Mutating an antibody against a helix-turn-helix regulator

The target is a helix-turn-helix transcriptional regulator from Burkholderiaceae.

Target sequence: MPEIANTAKSGTPDVDPIFLAHEVCQMLKIGKTTLYKLGKSKELQSFRVTARIRAWRLSAIQAYLASKEAQ

Starting antibody Fv, numbered sequentially along each chain: VH: QVQLKESGPGLVAPSQSLSITCTVSGFSLTDYQVHWVRQPPGKGLEWLGVIDEFDDESYNSALMSRVSISKDNSKSQVFLKMKSLQTDDTAMYYCARLVIDDSRLIHYYDYWGQGTSVTVSS VL: QAVVTQESALTTSPGETVTLTCRSSTGAVTTFALANWVQEKPDHLFTGLIGGAINRVPGVPARFSGSLIGDKAALTITGAQTEDEAIYFCALETSSDIVFGGGTKLTVL

Backbone model:
Amino acid sequence: MPEIANTAKSGTPDVDPIFLAHEVCQMLKIGKTTLYKLGKSKELQSFRVTARIRAWRLSAIQAYLASKEAQ
Amino acid sequence: QVQLKESGPGLVAPSQSLSITCTVSGFSLTDYQVHWVRQPPGKGLEWLGVIDEFDDESYNSALMSRVSISKDNSKSQVFLKMKSLQTDDTAMYYCARLVIDDSRLIHYYDYWGQGTSVTVSS
Amino acid sequence: QAVVTQESALTTSPGETVTLTCRSSTGAVTTFALANWVQEKPDHLFTGLIGGAINRVPGVPARFSGSLIGDKAALTITGAQTEDEAIYFCALETSSDIVFGGGTKLTVL
Repeated sequence: MPEIANTAKSGTPDVDPIFLAHEVCQMLKIGKTTLYKLGKSKELQSFRVTARIRAWRLSAIQAYLASKEAQ
Repeated sequence: QVQLKESGPGLVAPSQSLSITCTVSGFSLTDYQVHWVRQPPGKGLEWLGVIDEFDDESYNSALMSRVSISKDNSKSQVFLKMKSLQTDDTAMYYCARLVIDDSRLIHYYDYWGQGTSVTVSS
Repeated sequence: QAVVTQESALTTSPGETVTLTCRSSTGAVTTFALANWVQEKPDHLFTGLIGGAINRVPGVPARFSGSLIGDKAALTITGAQTEDEAIYFCALETSSDIVFGGGTKLTVL
């Protein structure tokens, strides 16, 4: 049975990936304490993936950066 | 020396509220999660909830209408409050520290308090 | 809510290897369940052993190891000692809750 070519499919997935605290710290060049302060001030929103693990969506990180660039 | 110590009322009448304090030493509440767990007599453990290093709480979904957790970072204290107690809320109540290392995706309990006994009885 | 199932009791002998298991009613136990193992000794003395399914808490003897085997989390004690006689609880994370198993009473004779 021949394989049907997927000519209509995009090569790029449309996802809003998540990052863990150490990854966000690396991306933003900040310490963990600063990251948590940004969460507490609601400047950089996060959410709980599990009862014990917190994550940040790429879109939240990008919105935070955009807000700082707009001064 | 890391320590956690629960202090509670011992005896509570039905329909009343419970307040337990977990006093911690040897670490900062801004760096670790503290979980509350109870053990009814002759039974296993039941997770009640957590307050995390962001001061956010999460609760056992079956109990969330009756349970609240808060903390005072400067006093090194974590508070458990439960309302509308019934006899099946009789248990040992524990606070436990969870160590977080997001870089290795590890999360483990290490230190537990000795527990405090709460009896709900007329 | 998920049910976490453990053997109710196991018996071993000093020097033997014993494996305790922990399974979830909702399916295979994955790394995202962040399986924890906790030991209870007499007078309600609780200590953590393993978290994230595989990571030993510092100071826990190397004879304790955690793994995922098939669809379950497992705690293996390699070369059991008489002081390992205890109740062992497994905890698994669901979407919003942590659920403890009923505990395994390990007897070392």

All structures and outcomes here come from prediction, not from binding measurements.

The first candidate mutates light phenylalanine 32 to arginine in CDR-L1. The starting design, our initial reference, has no reliable placement on the target, so its contacts are unknown. Predicted binding is about the same, and the mutation is dropped. Light Arg32 finds no consistent partner.

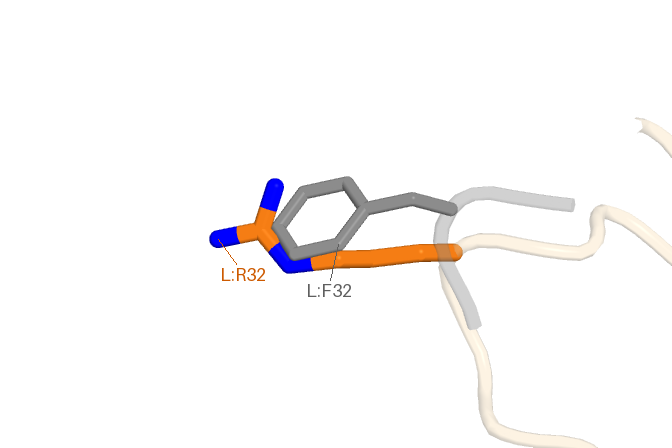
Light phenylalanine 32 to arginine, old side chain gray and new orange, with no target residue (blue in close-ups) near enough to draw. Dashes in these pictures mark polar contacts in a single prediction; the text follows the consensus of the predictions, so the two can differ.

Next come heavy serine 103 to phenylalanine (CDR-H3), light alanine 35 to proline (CDR-L1) and light alanine 53 to threonine (CDR-L2). The calculation is indifferent, so the reference stays. Heavy Phe103 rests against target His22, while neither light mutation makes a lasting contact.

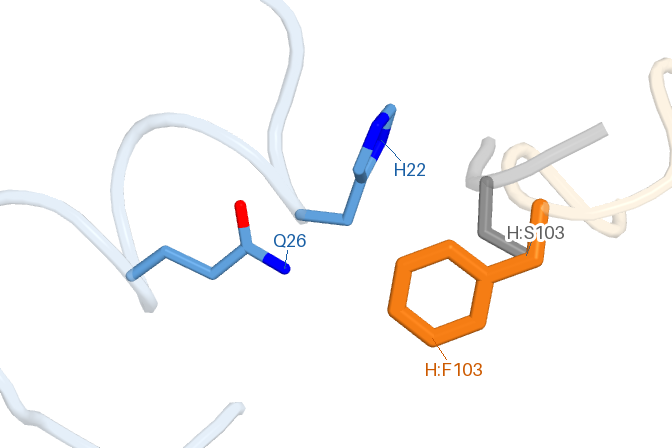
Heavy serine 103 to phenylalanine, with target His22 and Gln26.

Light isoleucine 98 to leucine reshapes a CDR-L3 side chain. Expected affinity is essentially unchanged, and the candidate, whose placement remains uncertain, is set aside.

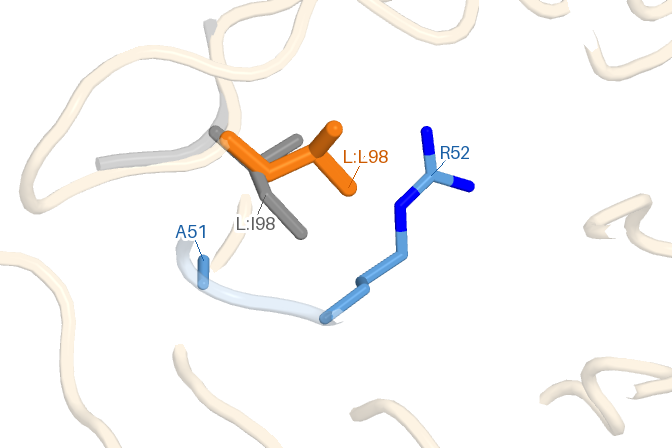
Light isoleucine 98 to leucine, with target Ala51 and Arg52.

Heavy aspartate 56 to asparagine removes a charge from CDR-H2. The calculation disfavors it. The charge may matter, but there are no trustworthy contacts to explain the result.

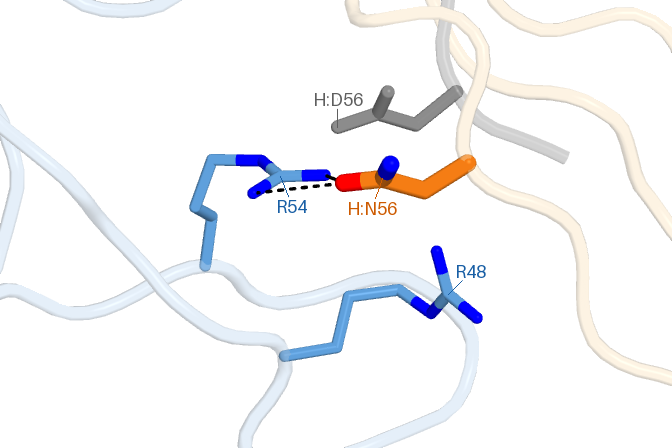
Heavy aspartate 56 to asparagine, with target Arg48 and Arg54.

Still on the starting design, heavy glutamate 53 to glutamine and serine 58 to alanine (CDR-H2) join heavy leucine 105 to phenylalanine (CDR-H3). This candidate is more likely to bind, by the model, and becomes the reference. Heavy Gln53 lies against target Tyr36 and hydrogen-bonds to it, heavy Ala58 meets target Arg48, and heavy Phe105 has no regular partner. A neutral amide may suit the tyrosine, though no mutation can be credited individually.

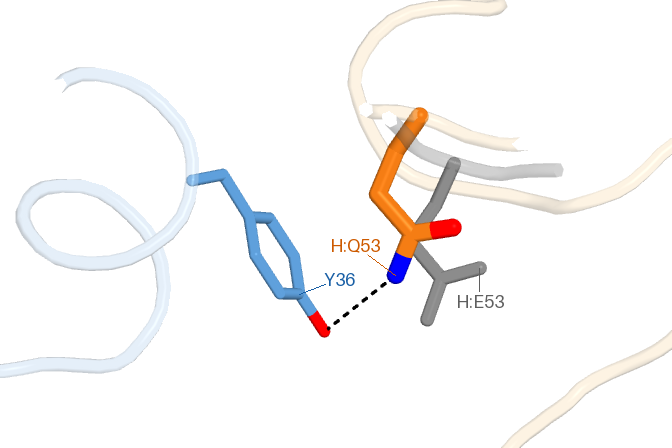
Heavy glutamate 53 to glutamine, with target Tyr36.

Heavy threonine 30 to alanine (CDR-H1) and glutamate 57 to proline (CDR-H2) replace residues that graze target Tyr36 and Arg48, respectively. The pair is expected to enhance affinity and is carried forward. Both contacts stay faint, while heavy Asp55 loses its salt bridge to target Lys40 and light Ile98 leaves target Ala51. These changes do not explain the gain.

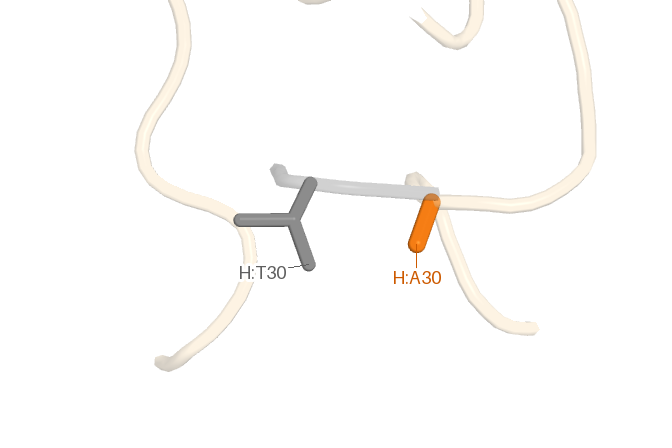
Heavy threonine 30 to alanine, with no target residue close enough to show.

Heavy histidine 107 to phenylalanine changes a CDR-H3 ring that leans on target Ile53. Favored by the calculation, it enters the reference. The contact persists, and a nonpolar ring plausibly makes a better neighbor for isoleucine.

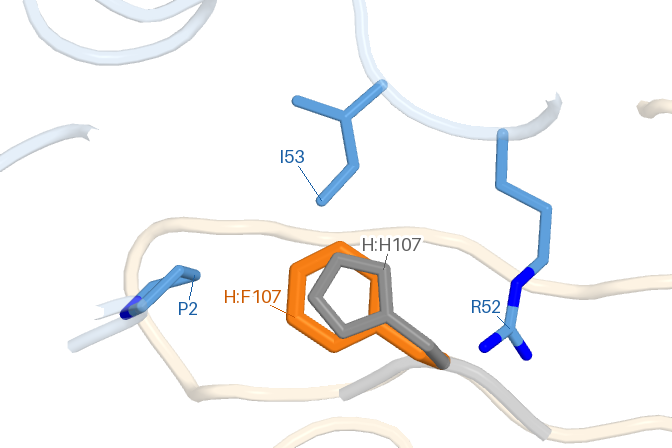
Heavy histidine 107 to phenylalanine, with target Pro2, Arg52 and Ile53.

Heavy aspartate 101 to tyrosine, also in CDR-H3, replaces a salt-bridge partner of target Lys32. This is expected to reduce affinity sharply. The tyrosine holds no contact, although heavy Phe105 gains target Leu20 and heavy Phe107 gains target Arg52. That packing apparently cannot make up for the charge pair.

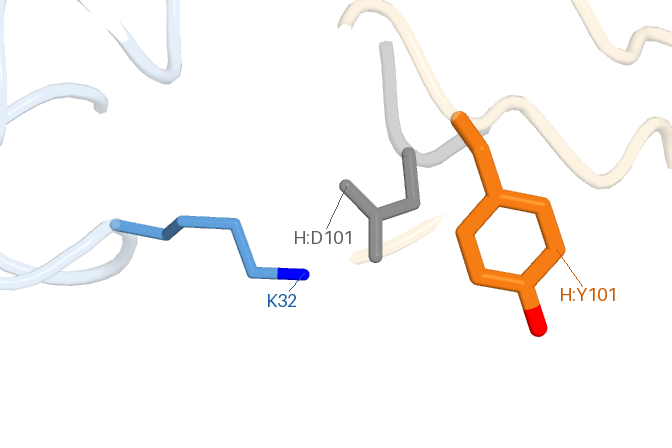
Heavy aspartate 101 to tyrosine, with target Lys32.

Heavy aspartate 31 to glycine (CDR-H1) comes with light phenylalanine 32 to arginine and leucine 34 to tyrosine (CDR-L1). Heavy Asp31 brushes target Thr33 and Tyr36, light Phe32 has no stable partner, and light Leu34 contacts target Ile53 and makes a backbone hydrogen bond to target Arg52. The model finds binding less likely. Light Tyr34 keeps the leucine's interactions and only the faint target Thr33 contact disappears, leaving the cause unclear.

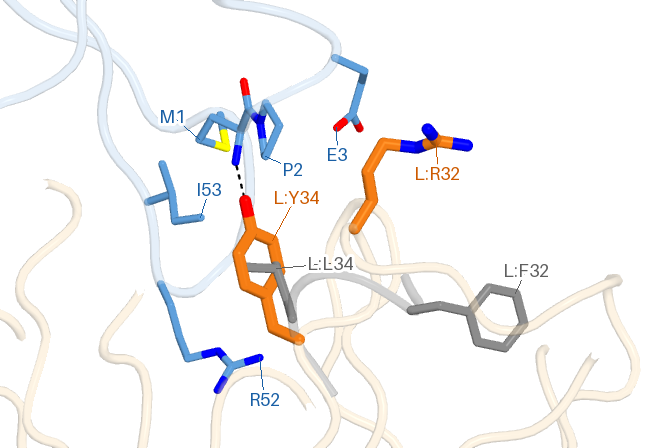
Light leucine 34 to tyrosine and phenylalanine 32 to arginine, with target Met1, Pro2, Glu3, Arg52 and Ile53.

Heavy alanine 30 to phenylalanine enlarges a CDR-H1 residue that just reaches target Tyr36. The calculation disfavors this candidate. The ring meets target Thr33, Lys37 and Lys40, and heavy Asp102 gains target Ala21. Perhaps a bulky hydrophobe is poorly suited to that polar, lysine-rich patch.

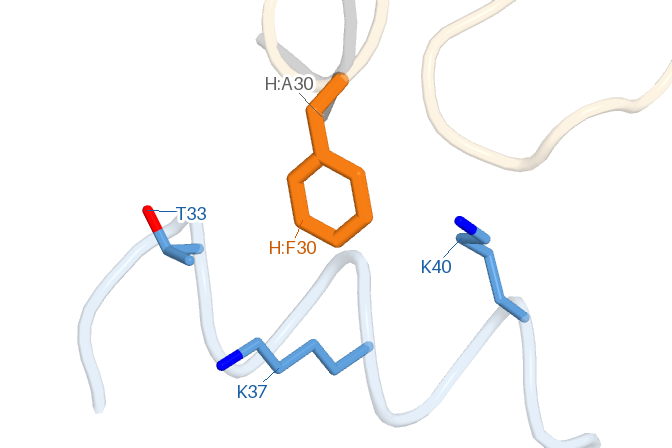
Heavy alanine 30 to phenylalanine, with target Thr33, Lys37 and Lys40.

Heavy phenylalanine 54 to valine and proline 57 to isoleucine (CDR-H2) accompany light threonine 94 to glutamate (CDR-L3). Heavy Phe54 nestles among target Leu35, Tyr36, Gly39, Arg54 and Trp56; the other two skim target Arg48 and Thr50, respectively. Reduced affinity is expected. The valine misses target Leu35 and Trp56, and light Glu94 loses contact. Thinner hydrophobic packing may be responsible, despite new hydrogen bonds elsewhere to target Thr33 and Arg52.

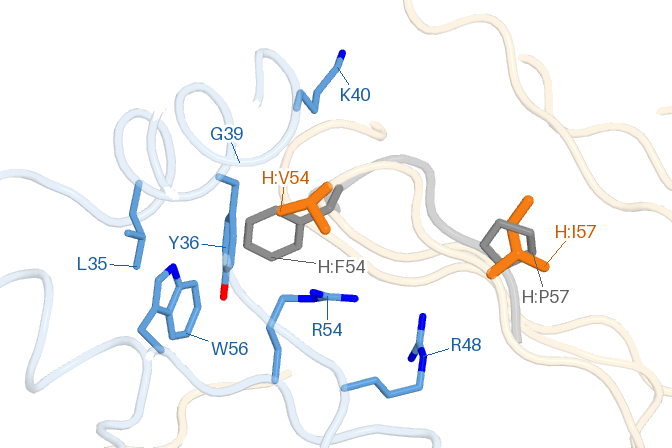
Heavy phenylalanine 54 to valine and proline 57 to isoleucine, with target residues including Leu35, Tyr36, Arg48 and Trp56.

Heavy phenylalanine 105 to tyrosine (CDR-H3) is paired with light glutamate 93 to asparagine (CDR-L3). In the current reference, the phenylalanine touches target Met1 and Pro2. The glutamate forms a salt bridge with target Arg52 and hydrogen bonds with target Thr50 and the backbone of target Ala51 and Arg52. By the model, this candidate is less likely to bind. Heavy Tyr105 disengages and light Asn93 merely rests on target Arg52, suggesting that the shorter, neutral side chain cannot sustain the polar network. Either mutation could contribute.

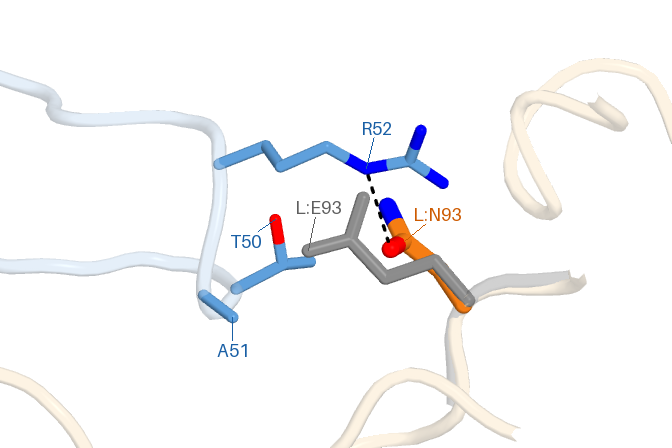
Light glutamate 93 to asparagine, with target Thr50, Ala51 and Arg52.

Another candidate combines heavy phenylalanine 54 to asparagine, light glutamate 93 to valine and light threonine 30 to leucine (CDR-L1). The first two sites engage the target's Tyr36 patch and Arg52 loop, while the third grazes target Ile4. The calculation strongly disfavors the combination and can no longer place the antibody reliably. Removing aromatic packing and a polar network together is a plausible cause.

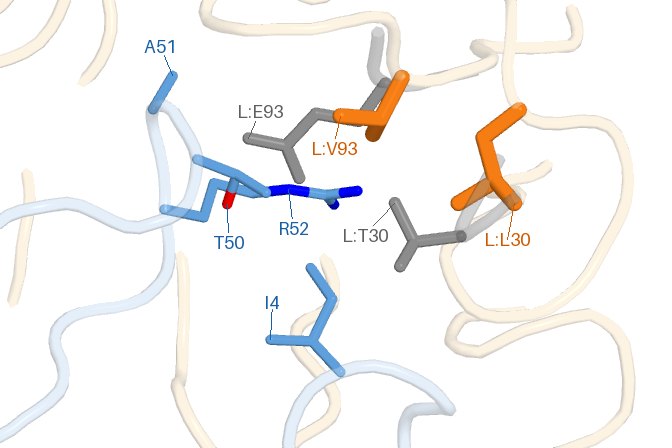
Light glutamate 93 to valine and threonine 30 to leucine, overlaid on the reference pose with target Ile4, Thr50, Ala51 and Arg52.

Heavy histidine 35 to glutamate alters a CDR-H1 residue lying against target Arg52. Predicted affinity holds about level, so the histidine stays. The glutamate forms a salt bridge with that arginine and heavy Tyr109 adds a hydrogen bond, but light Glu93 loses its salt bridge and light Leu34 its backbone bond. The arginine seems simply to trade partners.

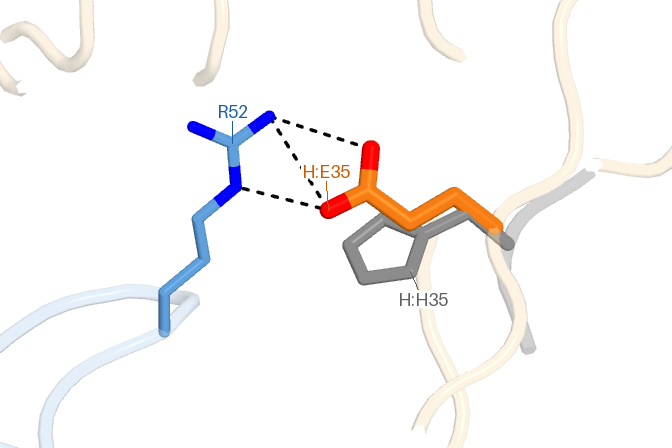
Heavy histidine 35 to glutamate, with target Arg52.

Heavy aspartate 31 to isoleucine, heavy proline 57 to valine and light threonine 94 to valine change peripheral residues that between them brush target Thr33, Tyr36, Arg48 and Thr50. Binding becomes far less likely, by the model. The new side chains make little or no contact, and heavy Gln53 loses its hydrogen bond to target Tyr36. That indirect loss may outweigh new packing elsewhere on target Ala21 and Ala51.

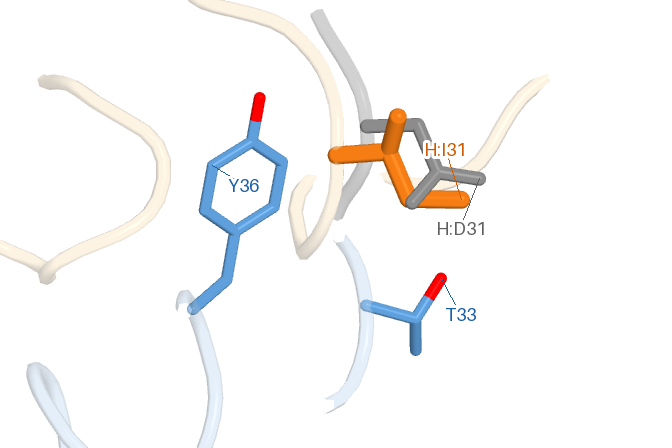
Heavy aspartate 31 to isoleucine, with target Thr33 and Tyr36.

Heavy aspartate 102 to leucine replaces a CDR-H3 residue that touches target Leu20 and hydrogen-bonds to both the side chain and backbone of target His22. The mutation is expected to reduce affinity. Leucine settles against target Leu20 and Ile53, but its side chain cannot hydrogen-bond, which probably accounts for the loss.

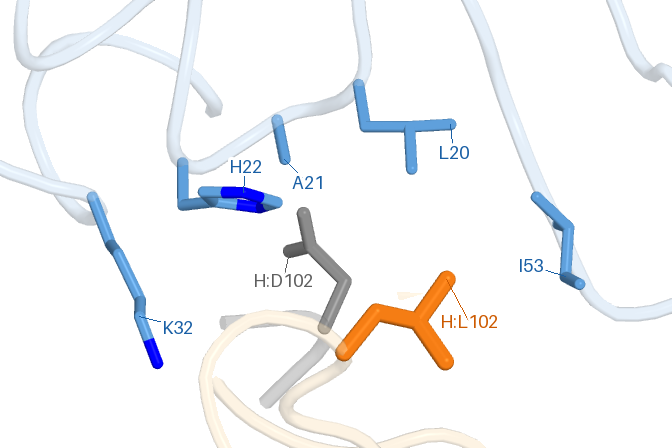
Heavy aspartate 102 to leucine, with target Leu20, Ala21, His22, Lys32 and Ile53.

Heavy aspartate 31 to lysine, glutamine 53 to serine and phenylalanine 54 to glycine all change neighbors of target Tyr36: a glancing contact, a hydrogen-bond partner and a packed ring. This candidate is heavily disfavored by the calculation. Heavy Lys31 and Ser53 hardly reach the target, and heavy Gly54 lets go. Stripping away CDR-H2's grip is the likely reason.

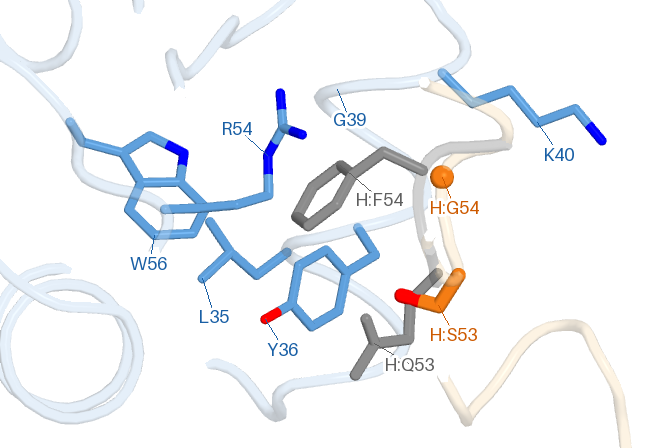
Heavy phenylalanine 54 to glycine and glutamine 53 to serine, with target residues including Leu35, Tyr36, Arg54 and Trp56.

Heavy aspartate 56 to glutamate joins light phenylalanine 32 to arginine and isoleucine 98 to leucine. The aspartate forms salt bridges with target Arg48 and Arg54, the phenylalanine is unengaged, and the isoleucine sits against target Arg52. The calculation favors this candidate, making it the reference. Heavy Glu56 keeps a backbone hydrogen bond to target Arg48 but bridges only to target Arg54. Light Arg32 stays free, and light Leu98 just grazes target Arg52. The contacts do not explain the gain. Each light mutation was neutral alone, but only in the starting design, so the credit remains unassigned.

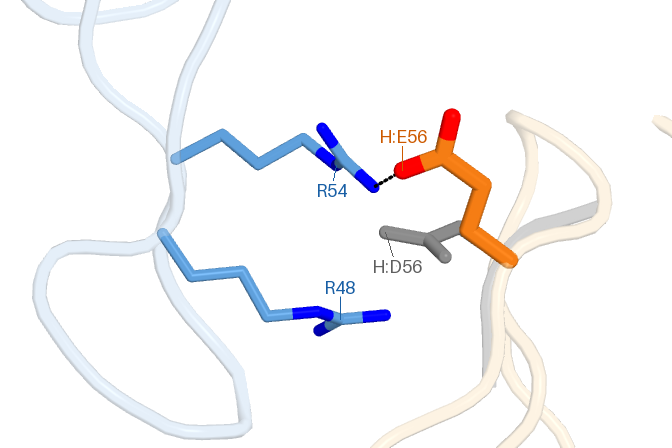
Heavy aspartate 56 to glutamate, with target Arg48 and Arg54.

That candidate is the best overall, with a confidently modelled interface, and is predicted to be far more likely to bind than the start. It carries heavy Ala30, Gln53, Glu56, Pro57, Ala58, Phe105 and Phe107, plus light Arg32 and Leu98.

Final sequence: VH: QVQLKESGPGLVAPSQSLSITCTVSGFSLADYQVHWVRQPPGKGLEWLGVIDQFDEPAYNSALMSRVSISKDNSKSQVFLKMKSLQTDDTAMYYCARLVIDDSRFIFYYDYWGQGTSVTVSS VL: QAVVTQESALTTSPGETVTLTCRSSTGAVTTRALANWVQEKPDHLFTGLIGGAINRVPGVPARFSGSLIGDKAALTITGAQTEDEAIYFCALETSSDLVFGGGTKLTVL

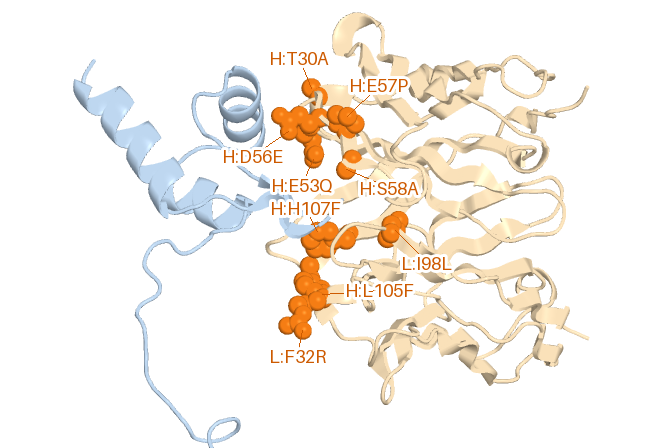
The final complex, with the target pale blue, the antibody pale orange and side chains that differ from the start as orange spheres.

Against this target, the predictions favor acidic side chains facing its basic residues. Heavy Asp101 and Asp102 pair with target Lys32, with the latter aspartate also bonding to target His22. Heavy Asp52 and an acid at heavy 56 engage target Arg48 and Arg54, while light Glu93 holds the target's Thr50 to Arg52 stretch. The predictions also favor phenylalanine at heavy 54, against target Tyr36 and Trp56, and at heavy 107, against target Ile53, along with a hydrogen-bonding glutamine at heavy 53. The evidence for heavy 53, heavy 54 and light 93 comes only from combined mutations.

By the model, the things to avoid are neutralizing the acids at heavy 56, 101 and 102 or light 93, shrinking heavy 54, and putting a large ring at heavy 30. Extra hydrophobic contact appears to be a poor exchange for an established salt bridge or hydrogen bond.